Biochemist: The target is a bacterial N-acetylmuramoyl-L-alanine amidase: MRQITHLVVHCTATPKNTTIASIRRYWKEALGWKSVGYHKIIEANGNIVQLAPDSTITNGVQGHNTTSLHVSYIGGKDEDDRSIQQRQAIAAVLLGWLQKYPKARICGH

The starting binder is a nanobody, numbered sequentially along its chain: QVQLVESGGGLVQAEGSLRLSCLVSGDISAGYALGWYRQAPGKQREFVARIDFLGDTEYADSVRGRFTISKDNSKKTLYLQMGSLQPEDTAVYYCRLRQSVTYWGQGTQVTVSS

Backbone model:
Amino acid sequence: MRQITHLVVHCTATPKNTTIASIRRYWKEALGWKSVGYHKIIEANGNIVQLAPDSTITNGVQGHNTTSLHVSYIGGKDEDDRSIQQRQAIAAVLLGWLQKYPKARICGH
Amino acid sequence: QVQLVESGGGLVQAEGSLRLSCLVSGDISAGYALGWYRQAPGKQREFVARIDFLGDTEYADSVRGRFTISKDNSKKTLYLQMGSLQPEDTAVYYCRLRQSVTYWGQGTQVTVSS
């Protein structure tokens, strides 16, 4: 089991209507990544989509991925534009992770 | 940490062209957007163009059709190709990186003479 020290909150820096399929395609086909960028992605309506289990090392942030879990909301193109549903979903994800990894620190990128 | 370094500014005659570059270094997120903003003396900084990591672009109406934003992932470089330049385009041009935090470059001066 990986030792988790950080829970990292991201945005995709895209319009809110950007699809998960287009994001996954870009990582795989354009960048050649063997792994996804985030463990979980939060759609504009607050829907939580798991892209990888906690055991998987993702490409969330260069240099810190081996000990971190990553959640991102779709949006944030110009500023923090999270819907109330997205804020609630992120909180739920972080609370669930803190129950499993109680010493982990929450941070933004 | 992220650093953004602009280059390519200068003095150009009206109807001329310039290409701005922005070298991006440091810790880049799996999702991000890069952009160009500009600020003329005595005015507020304004949006010029943006490209997200997926390659989708957006332009201010004042530059649409004249400016082209692009990026080269292998060189970690953002470009702004500026054509049909007018004196009103005179400004300091700033590179911007948006991930969950926003980063700015130091700016490069573009001056368009008549």

Structural biologist: Every structure and outcome we discuss is a prediction, and none comes from an experiment.

Biochemist: Would you expect the binder swaps D27Q and A30Y in CDR1, with R50W in CDR2, to destabilise the complex?

Structural biologist: Yes, it is likely destabilised, so the starting design remains our reference. Binder Ala30 nestles against target Trp27, Trp33, Gly37 and Tyr38, and binder Arg50 forms a salt bridge with target Asp78. Tyrosine may crowd that niche, and tryptophan cannot supply the charge, but this design has no reliable placement and no single swap can be blamed.

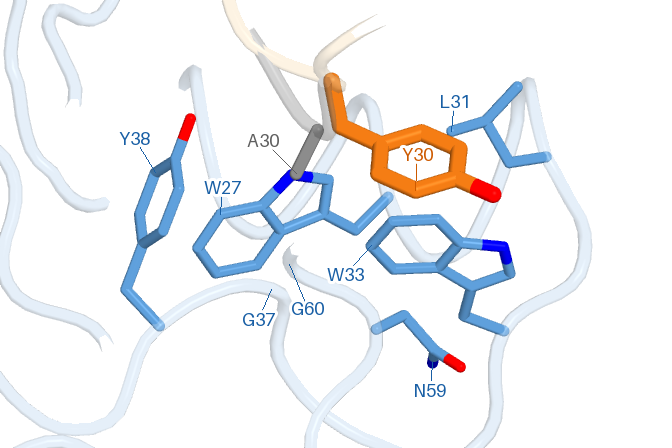
A30Y near target Trp27, Trp33 and Tyr38, with the old side chain gray, the new one orange and target residues blue. Only one of the repeated predictions is pictured each time, with dashes for its possible hydrogen bonds; only those that persist from model to model count as bonds in the text.

Biochemist: Assume D27Y in CDR1 is introduced with F53I and L54I in CDR2. Is binding predicted to drop?

Structural biologist: No, it's predicted to rise, and this becomes the reference. Binder Asp27 only grazes the target, whereas Tyr27 hydrogen-bonds to the target's Gly60 backbone and lies against its Val61, Gln62 and His109. Binder Ile53 keeps phenylalanine's contacts with target Thr14 and Tyr26, while position 54 shifts from target Ile23 and Tyr26 to Thr18 and Ser22. Target Tyr26 also trades hydrogen bonds with binder Phe53, Lys71 and Asn73 for one with Tyr32. The swaps' contributions can't be separated.

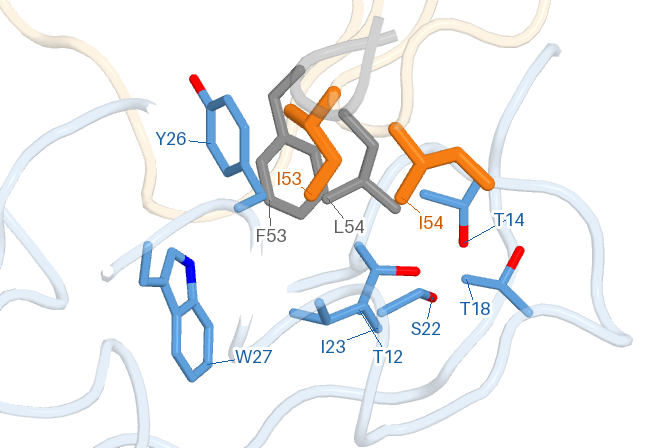
F53I and L54I beside target Thr14, Thr18, Ser22, Ile23 and Tyr26.

Biochemist: Comment on whether G31F in CDR1, with D52T and E58W in CDR2, favours or disfavours binding.

Structural biologist: The combination strongly disfavours predicted binding. In the reference, binder Gly31 hydrogen-bonds through its backbone to target Tyr38, binder Asp52 touches target Thr14, and binder Glu58 pairs with target Lys77. Added bulk or the missing salt bridge could be responsible, but no dependable arrangement emerges to tell us.

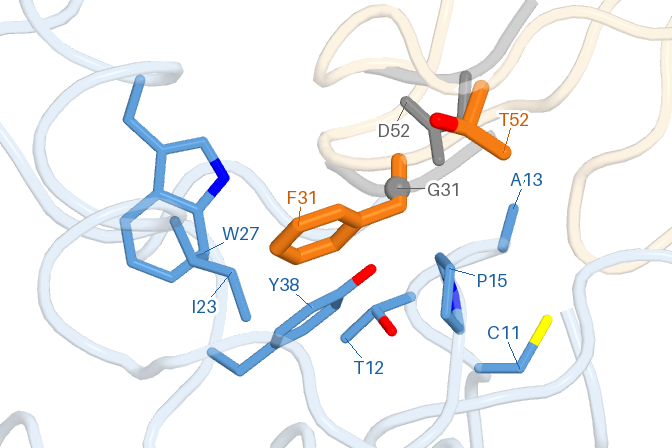
G31F and D52T among target Thr12, Ala13, Pro15, Trp27 and Tyr38.

Biochemist: Does A33V in CDR1 weaken or strengthen binding?

Structural biologist: It weakens predicted binding. Binder Ala33 just brushes target Ala13 and Lys77. Branched valine might not fit there, or might reshape the loop, though the modelled complex is too uncertain to say.

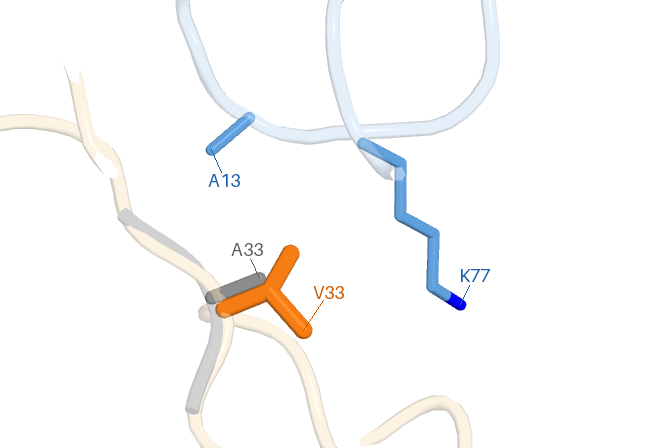
A33V next to target Ala13 and Lys77.

Biochemist: Would you expect R98G in CDR3 to destabilise the complex?

Structural biologist: Yes, it is likely destabilised a great deal. Binder Arg98 hydrogen-bonds to the target's Gly76 backbone and rests against its Glu79. With glycine, the binder can't be placed confidently. Removing the side chain presumably sacrifices those contacts and may loosen the loop.

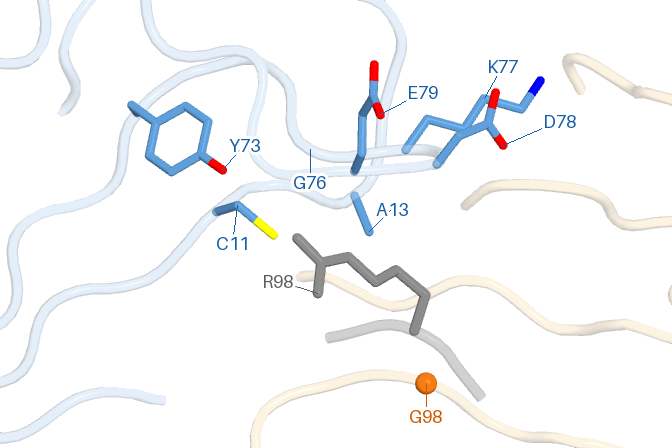
R98G with target Gly76, Lys77, Asp78 and Glu79.

Biochemist: Assume D52F is introduced in CDR2. Is binding predicted to drop?

Structural biologist: No, it's predicted to rise sharply, and the swap joins the reference. Binder Asp52 touches target Thr14, but Phe52 extends to the target's Pro15 and Lys77 too. A proline ring and the hydrocarbon stem of a lysine plausibly suit an aromatic ring better than a carboxylate. Nearby, binder Arg96 gains a salt bridge with target Asp78, and binder Arg98 replaces Arg50 in packing against target Lys77.

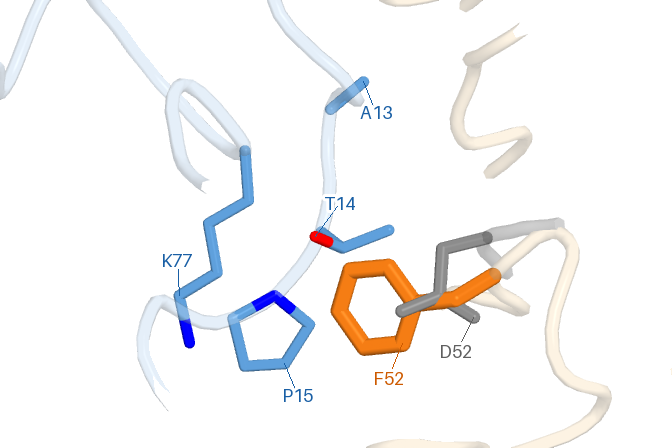
D52F alongside target Thr14, Pro15 and Lys77.

Biochemist: Comment on whether I53Y, next door, favours or disfavours binding.

Structural biologist: It heavily disfavours binding in the prediction. Tyrosine keeps isoleucine's contacts with target Thr14, Ile23 and Tyr26 and adds Thr12. However, binder Ile54 loses target Ser22, and binder Asn73 loses target Leu31, among other shifts. The larger ring may be accommodated at its neighbours' expense.

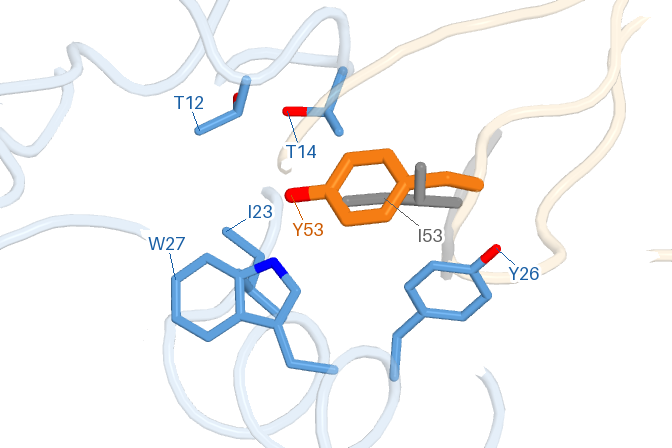
I53Y amid target Thr12, Thr14, Ile23 and Tyr26.

Biochemist: Does Y32V in CDR1 weaken or strengthen binding?

Structural biologist: It's expected to weaken it. Binder Tyr32 leans on target Tyr26, hydrogen-bonds to it, and makes a backbone hydrogen bond with target Thr12. Valine only skims these residues, probably because it lacks the reach and the hydroxyl.

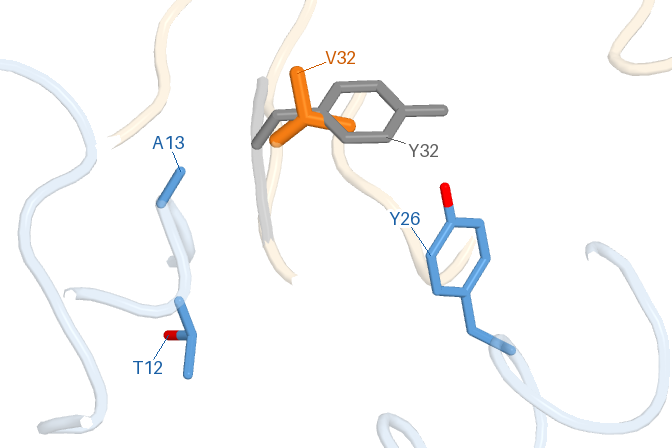
Y32V near target Thr12, Ala13 and Tyr26.

Biochemist: Would you expect A30L in CDR1 to destabilise the complex?

Structural biologist: Yes, the predicted loss of stability is large. Leucine still meets target Trp33, Gly37 and Tyr38, but loses alanine's packing and backbone hydrogen bond with target Trp27. Binder Tyr32 and Ile53 also lose some packing. I infer that this aromatic niche suits a small residue, which fits the earlier design containing A30Y.

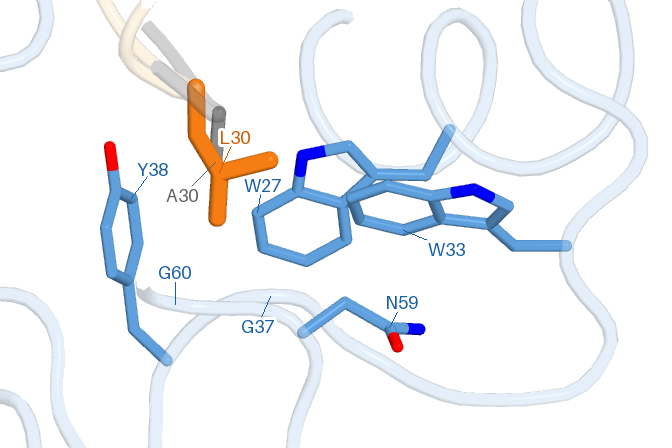
A30L among target Trp27, Trp33, Gly37 and Tyr38.

Biochemist: Assume Y27F is introduced in CDR1. Is binding predicted to drop?

Structural biologist: No, it's predicted to stay about level, and the reference keeps Tyr27. That tyrosine hydrogen-bonds to the target's Gly60 backbone and touches its Val61 and Gln62, whereas phenylalanine makes no lasting contact. Those interactions apparently contribute little on balance.

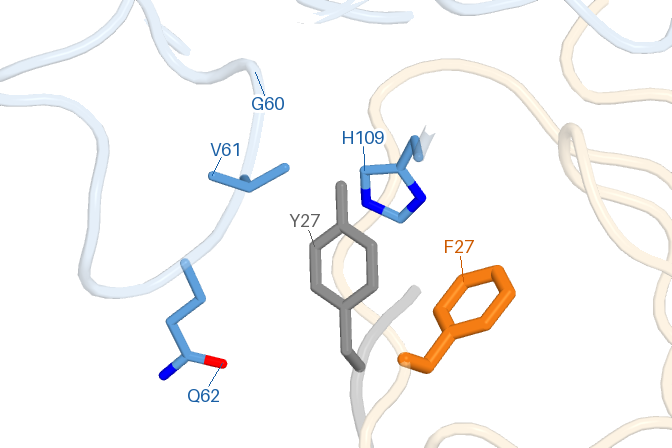
Y27F beside target Gly60, Val61, Gln62 and His109.

Biochemist: Comment on whether G31L in CDR1, with R96H and V101A in CDR3, favours or disfavours binding.

Structural biologist: Together they disfavour computed binding. Binder Leu31 keeps glycine's backbone bond and adds packing against target Thr12, Ile23, Tyr26, Trp27 and Tyr38. Binder Ala101 makes a backbone bond with target His109, which valine scarcely reaches. But binder His96 loses arginine's salt bridge and hydrogen bond to target Asp78, and binder Tyr27 changes partners. The losses may outweigh the new packing, though no swap is isolated.

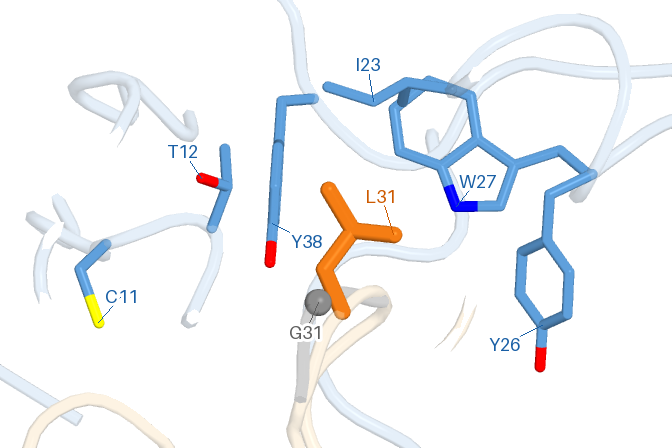
G31L with target Thr12, Ile23, Tyr26, Trp27 and Tyr38.

Biochemist: Does I54F in CDR2 weaken or strengthen binding?

Structural biologist: It greatly weakens modelled binding. Phenylalanine retains isoleucine's contacts with target Thr18, Ser22 and Ile23 and adds Thr14. Yet binder Ile53 loses target Ile23, and binder Tyr32 stops packing against target Tyr26. As at position 53, a ring seems to disturb the surrounding fit.

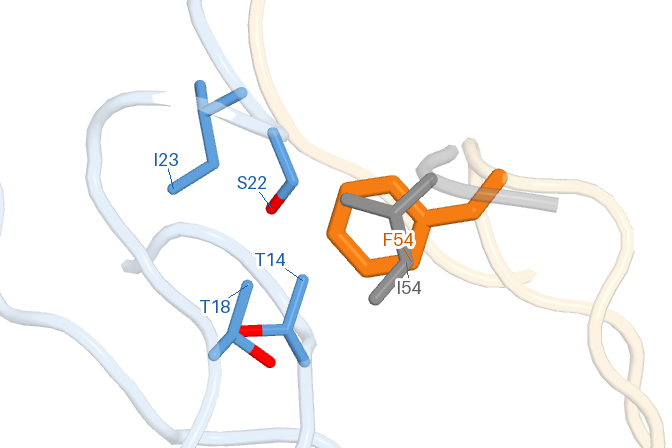
I54F next to target Thr14, Thr18, Ser22 and Ile23.

Biochemist: Would you expect I28L in CDR1 to destabilise the complex?

Structural biologist: No, the prediction is a more stable complex, and Leu28 enters the reference. Binder Ile28 has no consistent target contact, and leucine merely grazes target Gly60, so the contacts don't explain the gain.

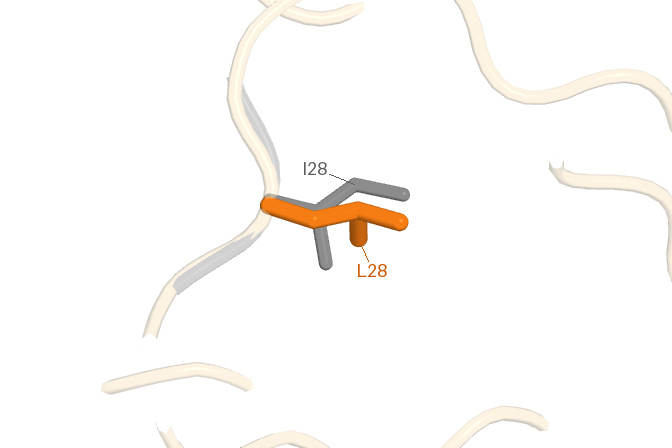
I28L, with no target residue close enough to be drawn.

Biochemist: Assume Y32E is introduced in CDR1. Is binding predicted to drop?

Structural biologist: Yes, it's predicted to drop. Glutamate preserves the backbone bond to target Thr12 but loses tyrosine's hydrogen bond to target Tyr26, and binder Ile54 loses target Ile23. A flexible, charged side chain is probably a poor substitute for the ring.

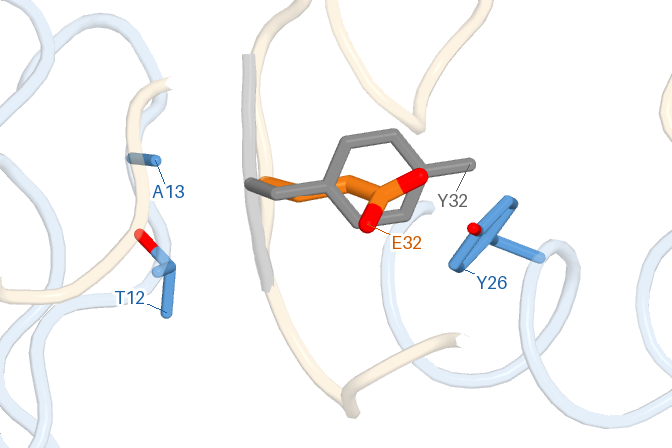
Y32E alongside target Thr12, Ala13 and Tyr26.

Biochemist: Comment on whether Y32R, at the same position, favours or disfavours binding.

Structural biologist: It's predicted to disfavour binding severely. Arginine keeps the hydrogen bonds to both target Thr12 and Tyr26, so these contacts don't account for the result. Taken with valine and glutamate, it suggests that the site prefers an uncharged aromatic side chain.

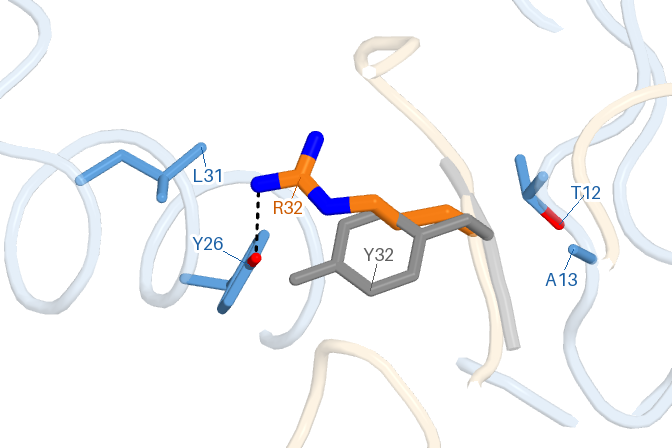
Y32R near target Thr12, Tyr26 and Leu31.

Biochemist: Does S100D in CDR3 weaken or strengthen binding?

Structural biologist: Neither; predicted binding is roughly steady, so the reference keeps Ser100. Serine only brushes the target, while aspartate hydrogen-bonds to the target's His10 and its Cys11 backbone. The cost of stripping water from a carboxylate may cancel that benefit.

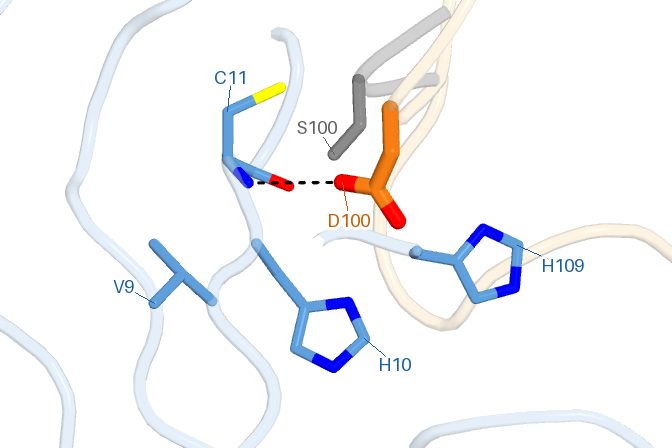
S100D among target Val9, His10, Cys11 and His109.

Biochemist: Would you expect G31R in CDR1 to destabilise the complex?

Structural biologist: Yes, it is likely much less stable. Binder Gly31 bonds through its backbone to target Tyr38, and with arginine no trustworthy arrangement appears. Tight space or a backbone shape suited to glycine could explain this. The designs containing phenylalanine or leucine here agree, although both carry other swaps.

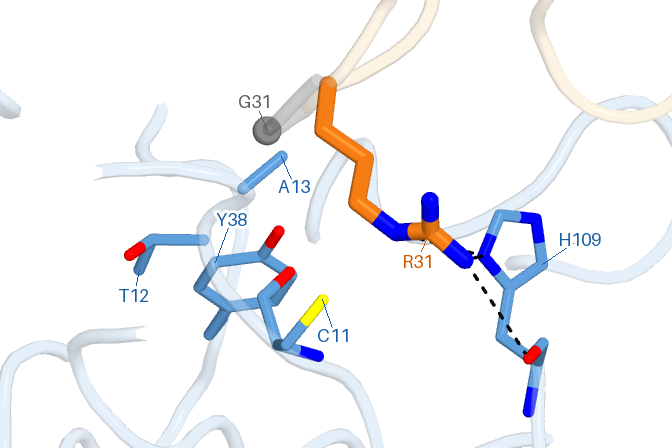
G31R beside target Cys11, Thr12, Tyr38 and His109.

Biochemist: Assume F52A is introduced in CDR2. Is binding predicted to drop?

Structural biologist: Yes, it's predicted to drop steeply. Binder Phe52 covers target Thr14, Pro15 and Lys77, whereas alanine hardly reaches the target's Ala13 and Pro15. This suggests that D52F helps through the ring's packing, beyond simply removing a charge.

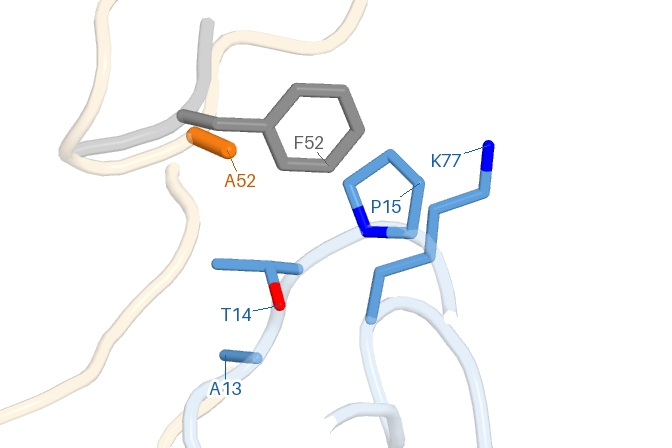
F52A with target Ala13, Thr14, Pro15 and Lys77.

Biochemist: Which design is best overall?

Structural biologist: The reference carrying D27Y, I28L, D52F, F53I and L54I. Its interface is confidently modelled, and it is predicted to bind far better than the start: QVQLVESGGGLVQAEGSLRLSCLVSGYLSAGYALGWYRQAPGKQREFVARIFIIGDTEYADSVRGRFTISKDNSKKTLYLQMGSLQPEDTAVYYCRLRQSVTYWGQGTQVTVSS

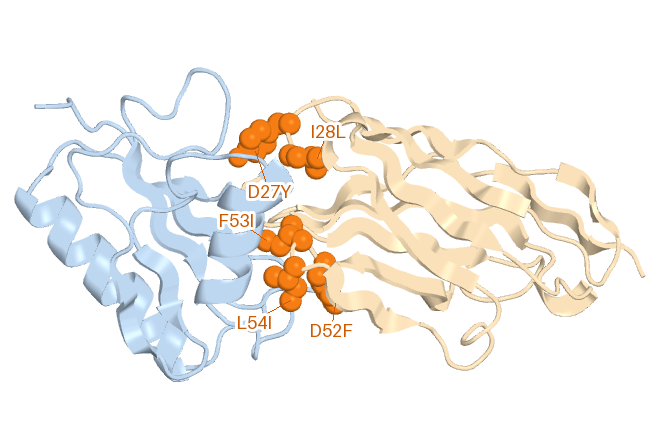
The whole final complex, with the target pale blue, the binder pale orange and side chains that differ from the start as orange spheres.

Biochemist: What does this target want from a binder?

Structural biologist: In CDR2, the predictions favour phenylalanine at 52, across target Thr14, Pro15 and Lys77, and aliphatic isoleucines at 53 and 54, around target Ile23. In CDR1, they favour small Ala30 and Gly31 by the target's Trp27 and Tyr38, and Tyr32 beside target Tyr26. Leucine is preferred at binder position 28 for unclear reasons, while 27 accepts tyrosine or phenylalanine.

They also favour keeping binder Arg98 against the target stretch from Gly76 to Glu79. Binder Arg50, Glu58 and Arg96 form salt bridges there and look worth retaining, though none is swapped alone.

The predictions argue against bulk at binder positions 30, 31 and 33, aromatic rings at 53 and 54, a short or charged residue at 32, and trimming back 52 or 98. Extra contacts at one position often come with losses at its neighbours, so they favour side chains that preserve the surrounding fit.